# Side-chain swaps in a minibinder against a Thermosulfurimonas protein

The target was a PD-(D/E)XK endonuclease-like domain-containing protein from Thermosulfurimonas, or possibly one domain of it. Its site combined largely hydrophobic strands, the neighboring loops and part of a helix. The binder was a 66-residue miniprotein.

Target sequence: MRVRIFQQRRALKVLGEMDRERVLGEMAHLALYFLPAFSGVREEVEEAVRRALALYPEPLTERETYFRELTEILFSALSLPAARPFFSPGLRDLREHPFVTVGENGPEGHRPDRIVFLPEGPVVLEYKLSGPSTEHEKQVREYLRGLSAIWGSPVRGYLFYLRPPELREVPL

Starting binder sequence: MTAEEFRVVVKTIDEVYKENLEITDLEEMAELKRREVRKVFEDFDEYREVIEIQINMVLIKMDYKR

This is the structural model for those sequences.
Amino acid sequence: MRVRIFQQRRALKVLGEMDRERVLGEMAHLALYFLPAFSGVREEVEEAVRRALALYPEPLTERETYFRELTEILFSALSLPAARPFFSPGLRDLREHPFVTVGENGPEGHRPDRIVFLPEGPVVLEYKLSGPSTEHEKQVREYLRGLSAIWGSPVRGYLFYLRPPELREVPL
Amino acid sequence: MTAEEFRVVVKTIDEVYKENLEITDLEEMAELKRREVRKVFEDFDEYREVIEIQINMVLIKMDYKR
Repeated sequence: MRVRIFQQRRALKVLGEMDRERVLGEMAHLALYFLPAFSGVREEVEEAVRRALALYPEPLTERETYFRELTEILFSALSLPAARPFFSPGLRDLREHPFVTVGENGPEGHRPDRIVFLPEGPVVLEYKLSGPSTEHEKQVREYLRGLSAIWGSPVRGYLFYLRPPELREVPL
Repeated sequence: MTAEEFRVVVKTIDEVYKENLEITDLEEMAELKRREVRKVFEDFDEYREVIEIQINMVLIKMDYKR
């Protein structure tokens, strides 16, 4: 009896931790969707996180804990010097904007987290709360190939790891 | 829509842009693309959402002034 209860409690803890990480990741993407730019001001991140929490479709417990954790994660990530040019005020961007490519079975839909229009050209930026994976690079390369074909010019792409902050260019 | 049908749609959208570079009004260009796609793809209305996304992505580049 005690051994089964202990094992069940451990399993429930692991599932709760996985669910919390999923929720954090989804809210981080949603907050970044509400962030038009970042000028180094923490309140810009807090407002985006507040909007994400208000609009998150699942019930949440510990909303204040989520607010503080997300704000810290995103403020730290956005403060990375290499990331700052992609969030400069005044840049034109697209957030969660769909595009379509020719797949083997017809049109295939894609929805990059962010496309930023820099003077040197467009850049795809894909956020990840989890650690690096080869699947992440494949996803971004798919975006780069598709957008380059549509626009007839090179498109650069980055994985923006949020925790710990790292910006990693994906080669085509 | 099949991959071959979509390739024709994509090619048509690209050709309309390239052949009409003097058109600077985004909605005028978009309407011309719709018209030409309708000529080569009879099921336009069934697949309008997909076709409009493709038209939009090309127009976004125009507006950005590549």

In the starting model, F6 on binder helix 1 lay against target V100, T101, V102 and P107. Binder helix 3 ran across the site from target V100 toward F117, W151 and R92. All structures and binding effects described here, however plausible, were computed rather than measured.

## V50L

V50L probably made no difference to predicted binding. On binder helix 3, both valine and leucine rested against target V100 and P107, so the longer side chain found no new partner. The starting design was kept.

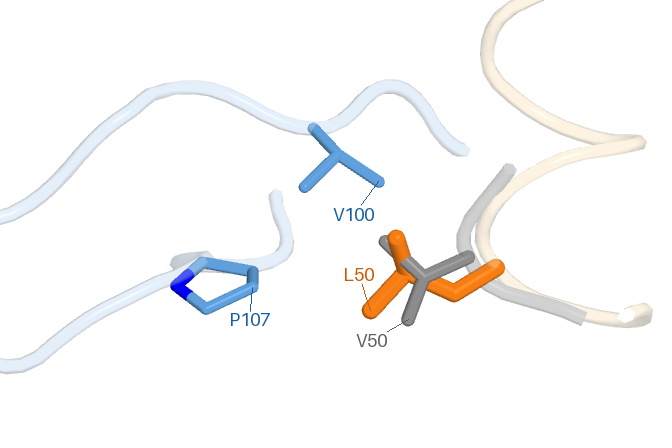
V50L beside target V100 and P107, with the old side chain gray, the new one orange and target residues blue. Throughout, dashed lines are the polar contacts of just the one model drawn; some don't hold up in repeat predictions, and the text doesn't count them.

## I53F

In this binder, I53F reduced predicted binding. The isoleucine on helix 3 had fitted against target P98, F99 and V100, whereas phenylalanine lost touch with F99. A rigid ring may have suited this surface less well than a branched chain, and the swap was dropped.

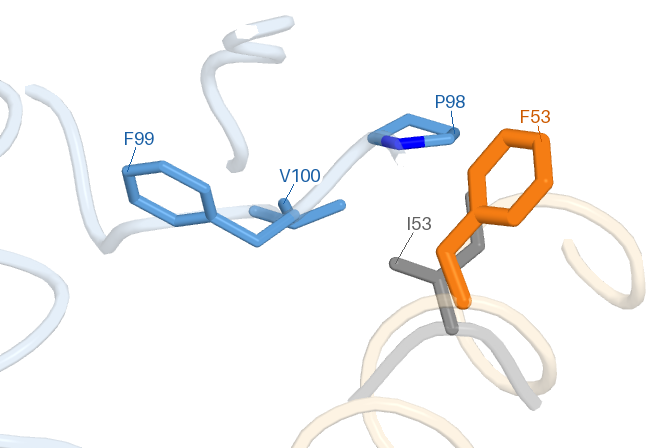
I53F with target P98, F99 and V100.

## A3V

The modelled interaction between the target and the A3V mutant suffered. Alanine on binder helix 1 had only grazed the target from V102 to G106, while valine settled against N105. Hydrophobic bulk may have been a poor match for that polar loop, and alanine was retained.

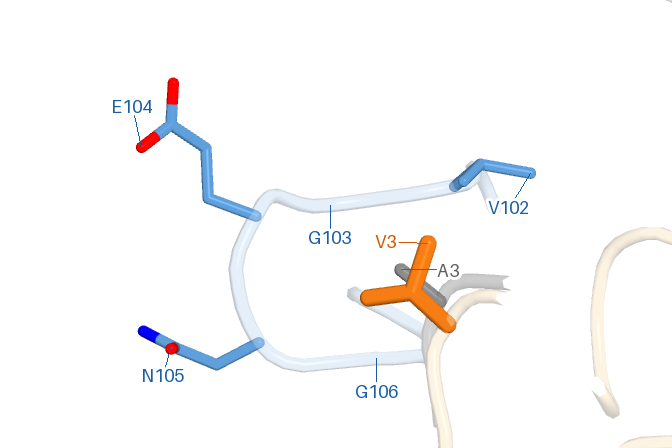
A3V beside the target stretch from V102 to G106.

## N56D and V58F

Following N56D and V58F, both on helix 3, predicted binding was enhanced. Binder V58 had scarcely reached target I150, but the larger phenylalanine lay against it. N56 had lacked a steady partner, and aspartate brushed target H97. Binder Q54 also gained a hydrogen bond to the backbone of target V100.

Covering a hydrophobic residue and placing a carboxylate near a histidine could each have helped, but neither swap was tested alone. Both were carried forward in the best design so far.

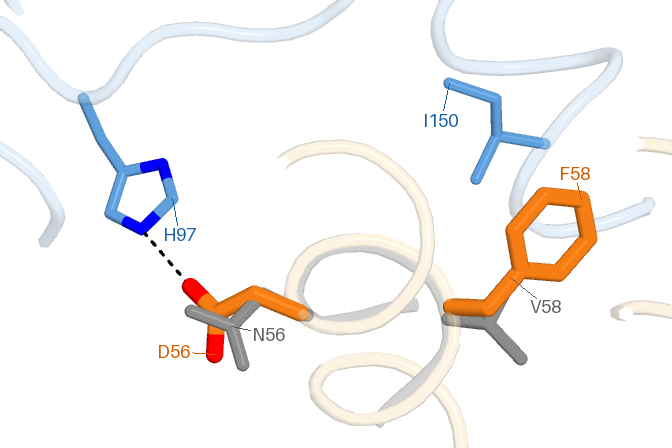
N56D and V58F with target H97 and I150.

## D56K and M57F

Together, D56K and M57F probably impaired binding in the model. Lysine formed a hydrogen bond to target H97. Binder M57 had touched target H97, F99, I150 and W151, with a backbone hydrogen bond to W151; phenylalanine kept F99 but otherwise turned to L94, I115 and L147. Binder F58 also lost target I150.

The ring may have displaced its neighbors on helix 3, or the charge reversal may have been costly. Neither swap was kept.

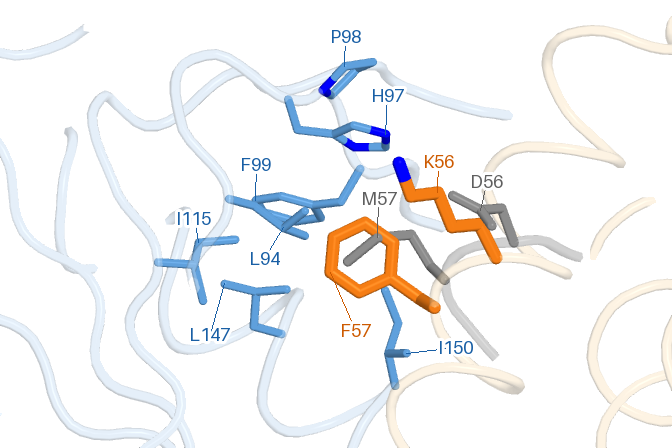
D56K and M57F among target L94, H97, F99, I115, L147 and I150.

## T2H and I60M

In this binder, T2H with I60M sharply reduced predicted binding. Position 2, in the binder's opening loop, only skimmed target G106 with either side chain. On helix 3, I60 had contacted target L94, F117 and W151, while methionine kept only L94. This mutant alone could not show which swap was responsible, and it was discarded.

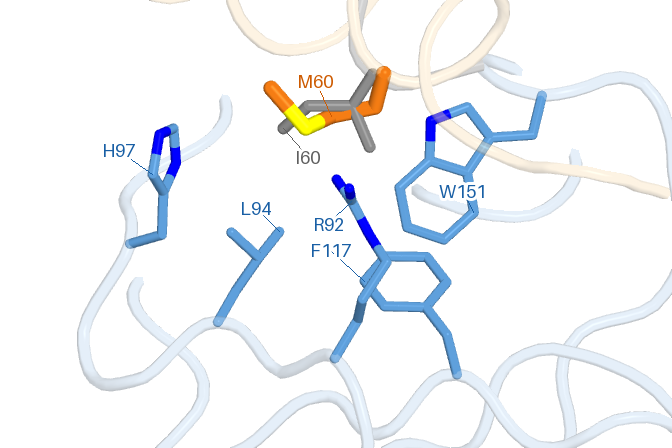
I60M with target R92, L94, H97, F117 and W151.

## V50N

The computed interaction between the target and the V50N mutant was essentially unaffected. Asparagine met target V100 and P107 as valine had, while contacts around target W151 were reshuffled. Since leucine had also been tolerated, binder position 50 seemed undemanding about modest changes in size or polarity. Valine stayed.

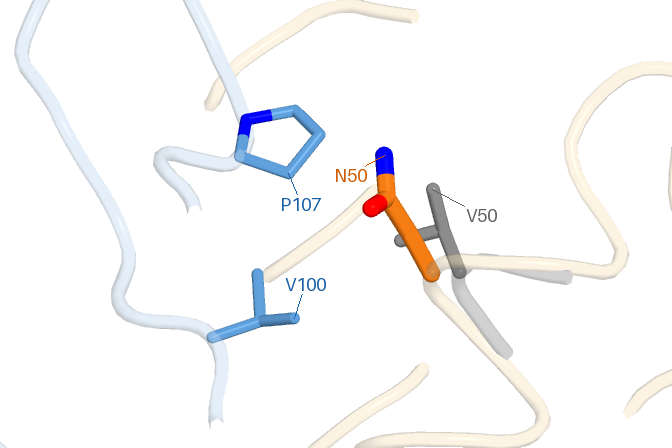
V50N beside target V100 and P107.

## I60M

Following I60M alone, predicted binding was about the same as for the best design so far. Methionine kept target L94 and W151 and exchanged F117 for H97, so a flexible hydrophobic chain appeared an adequate substitute. This pointed to T2H, alone or in combination, as the source of the earlier large loss. I60M was not adopted.

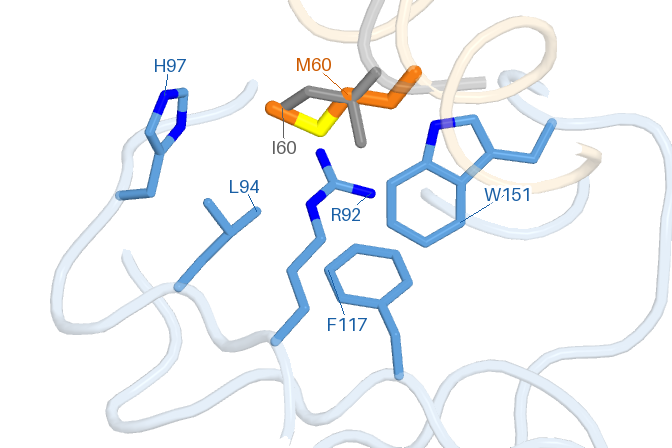
I60M among target R92, L94, H97, F117 and W151.

## I60P

I60P probably impaired binding severely, according to the prediction. Isoleucine had lain against target L94, F117 and W151, but the proline mutant could not be placed reliably on the target. Proline lacks the backbone amide hydrogen that a helix uses for bonding, so it may have distorted helix 3. The swap was rejected.

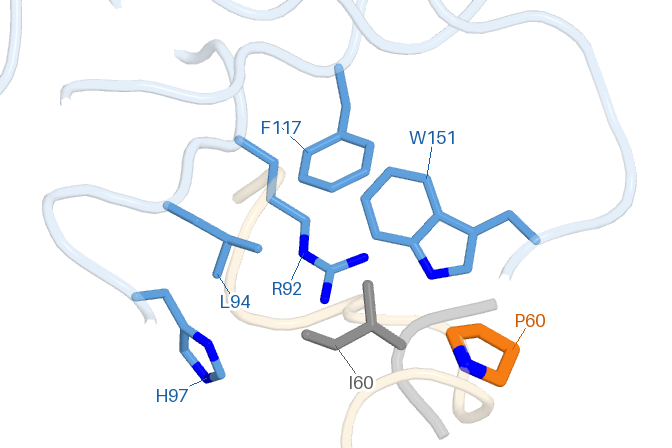
I60P laid onto the earlier design's pose, near target L94, F117 and W151.

## T2M

In this binder, T2M greatly reduced expected binding. Threonine had made only glancing contact with target G106, yet the mutant had no dependable bound arrangement, a result that so slight a contact could not explain. A threonine just before a helix often caps it by hydrogen bonding to exposed backbone amides. Loss of such a cap would fit both T2M and T2H, although this remained an inference. Threonine was kept.

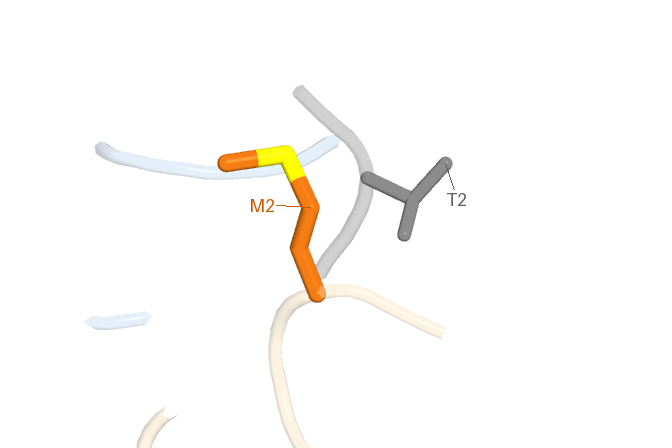
T2M laid onto the earlier design's pose, with no target residue close enough to be drawn.

## Q54R

The predicted interaction between the target and the Q54R mutant benefited. Glutamine on helix 3 had touched target V100 and hydrogen bonded to its backbone. Arginine preserved both interactions and also reached target I150, while binder K61 gained a hydrogen bond to the backbone of target W151.

Arginine carries hydrogen bond donors on a long, partly nonpolar stem, which may have let it span the target's strand and helix. This mutant became the best design so far.

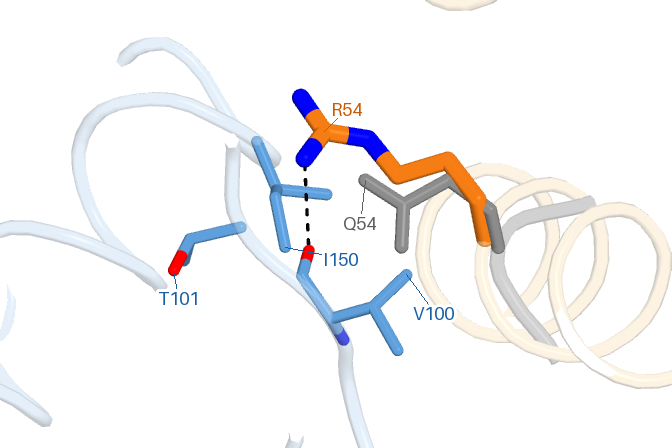
Q54R with target V100, T101 and I150.

## I60M and D63F

Following I60M and D63F on helix 3, modelled binding was reduced. Binder D63 had formed a salt bridge with target R92, which phenylalanine hardly touched. Methionine kept target L94 but lost H97 and F117.

The missing charge pair was the likelier cause, since I60M alone had been tolerated. That comparison preceded Q54R, however, so D63F was not cleanly isolated. The pair was dropped.

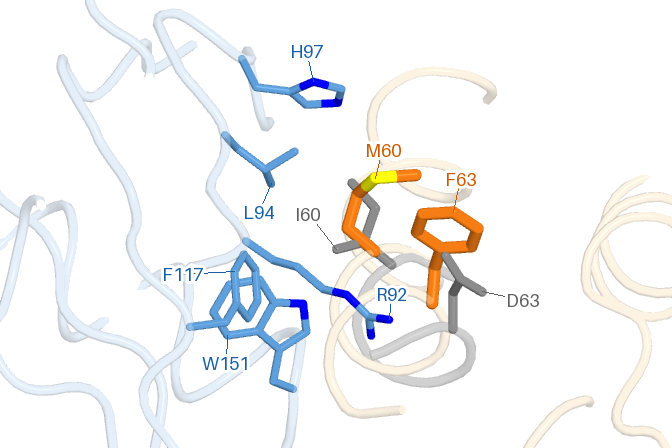
I60M and D63F with target R92, L94, H97, F117 and W151.

## F6D

F6D probably caused a large loss of binding in the model. The phenylalanine on helix 1 had covered target V100, T101, V102 and P107, and with aspartate no convincing complex emerged. A short, charged group would be expected to cover little of this mostly nonpolar patch and to be costly to remove from water. F6 was retained.

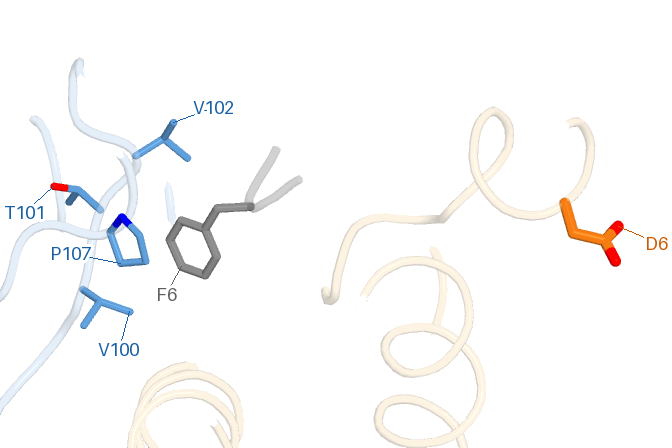
F6D laid onto the earlier design's pose, beside target V100, T101, V102 and P107.

## K61L

In this binder, K61L boosted predicted binding. Lysine on helix 3 had leaned on target W151 and hydrogen bonded to its backbone. Leucine gave up that bond but nestled among target F117, P122, I150 and W151. Binder M62 and Y64 also came against W151, while binder M57 shifted from W151 to target L147.

Filling this hydrophobic cluster apparently outweighed the lost hydrogen bonding. The swap joined the best design so far.

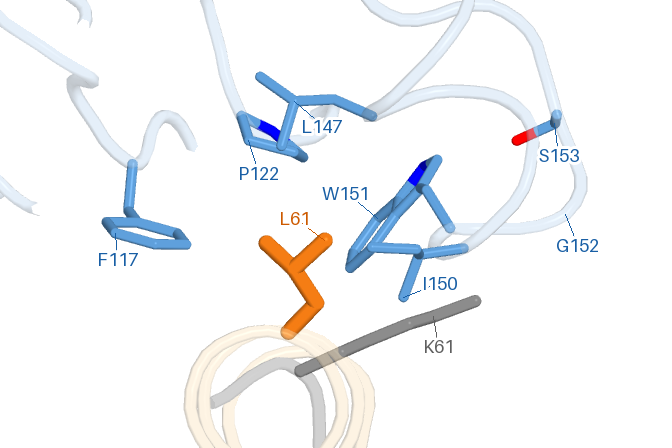
K61L among target F117, P122, L147, I150 and W151.

## T2L

The computed interaction between the target and the T2L mutant suffered badly. Leucine, like threonine, merely brushed target G106. Farther away, binder R54 lost its packing against target V100, and binder M57 traded target L94 and L147 for W151.

The local contacts again offered no explanation, but leucine could not have supplied the proposed helix cap either. The swap was rejected.

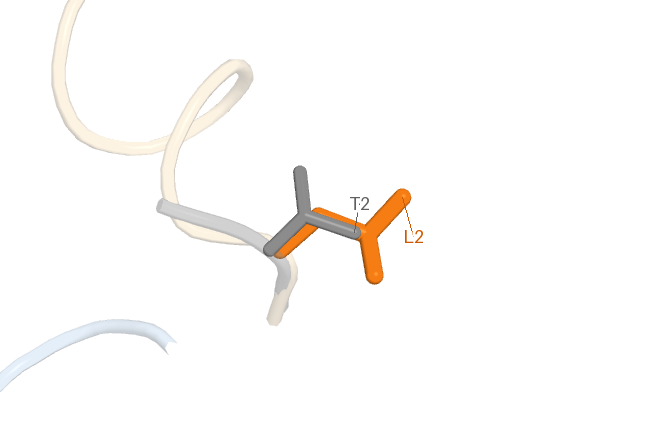
T2L, with no target residue near enough to be drawn.

## F6L

Following F6L, predicted binding was greatly reduced. Leucine on helix 1 still reached target V102 and P107 but no longer met V100 or T101. Taken with F6D, this suggested that hydrophobic character alone was insufficient and that the patch called for the breadth of a ring. Phenylalanine stayed.

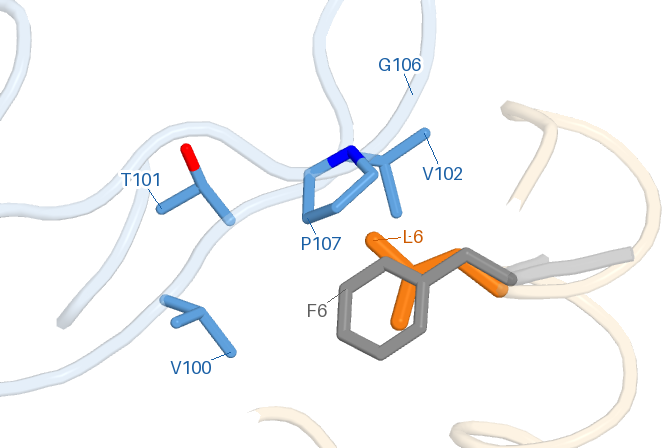
F6L with target V100, T101, V102, G106 and P107.

## The design with Q54R, N56D, V58F and K61L

The best design overall carried these four swaps, all on helix 3. It was predicted to bind far better than the starting design, and its interface was modelled with confidence.

Final binder sequence: MTAEEFRVVVKTIDEVYKENLEITDLEEMAELKRREVRKVFEDFDEYREVIEIRIDMFLILMDYKR

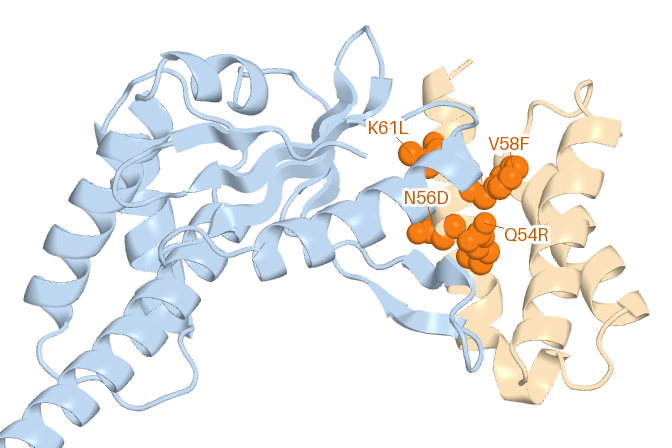
The final complex, with the target pale blue, the binder pale orange and the side chains from Q54R, N56D, V58F and K61L as orange spheres.

## What this target wants from a binder

The predictions favored hydrophobic coverage at both ends of the site: an aromatic ring at binder position 6 over target V100 to V102 and P107, and leucine at 61 among target F117, P122, I150 and W151. Between them, the preferred design placed nonaromatic, hydrophobic side chains at binder positions 53, 57 and 60, around target L94 and F99. Phenylalanine at 58, against target I150, was favored jointly with aspartate at 56, which hydrogen bonded to target H97 in the final model.

The predictions also favored a long hydrogen bond donor at binder position 54, where arginine reached both target I150 and the backbone of V100, and probably an acid at 63 opposite target R92. Binder position 50 tolerated both alternatives tried, whereas threonine at 2 appeared important despite hardly meeting the target.

The changes to avoid, by these predictions, were replacing binder T2, shrinking or charging F6, putting proline at 60, and enlarging A3 to valine or I53 to phenylalanine. The pairs D56K with M57F and I60M with D63F were also disfavored.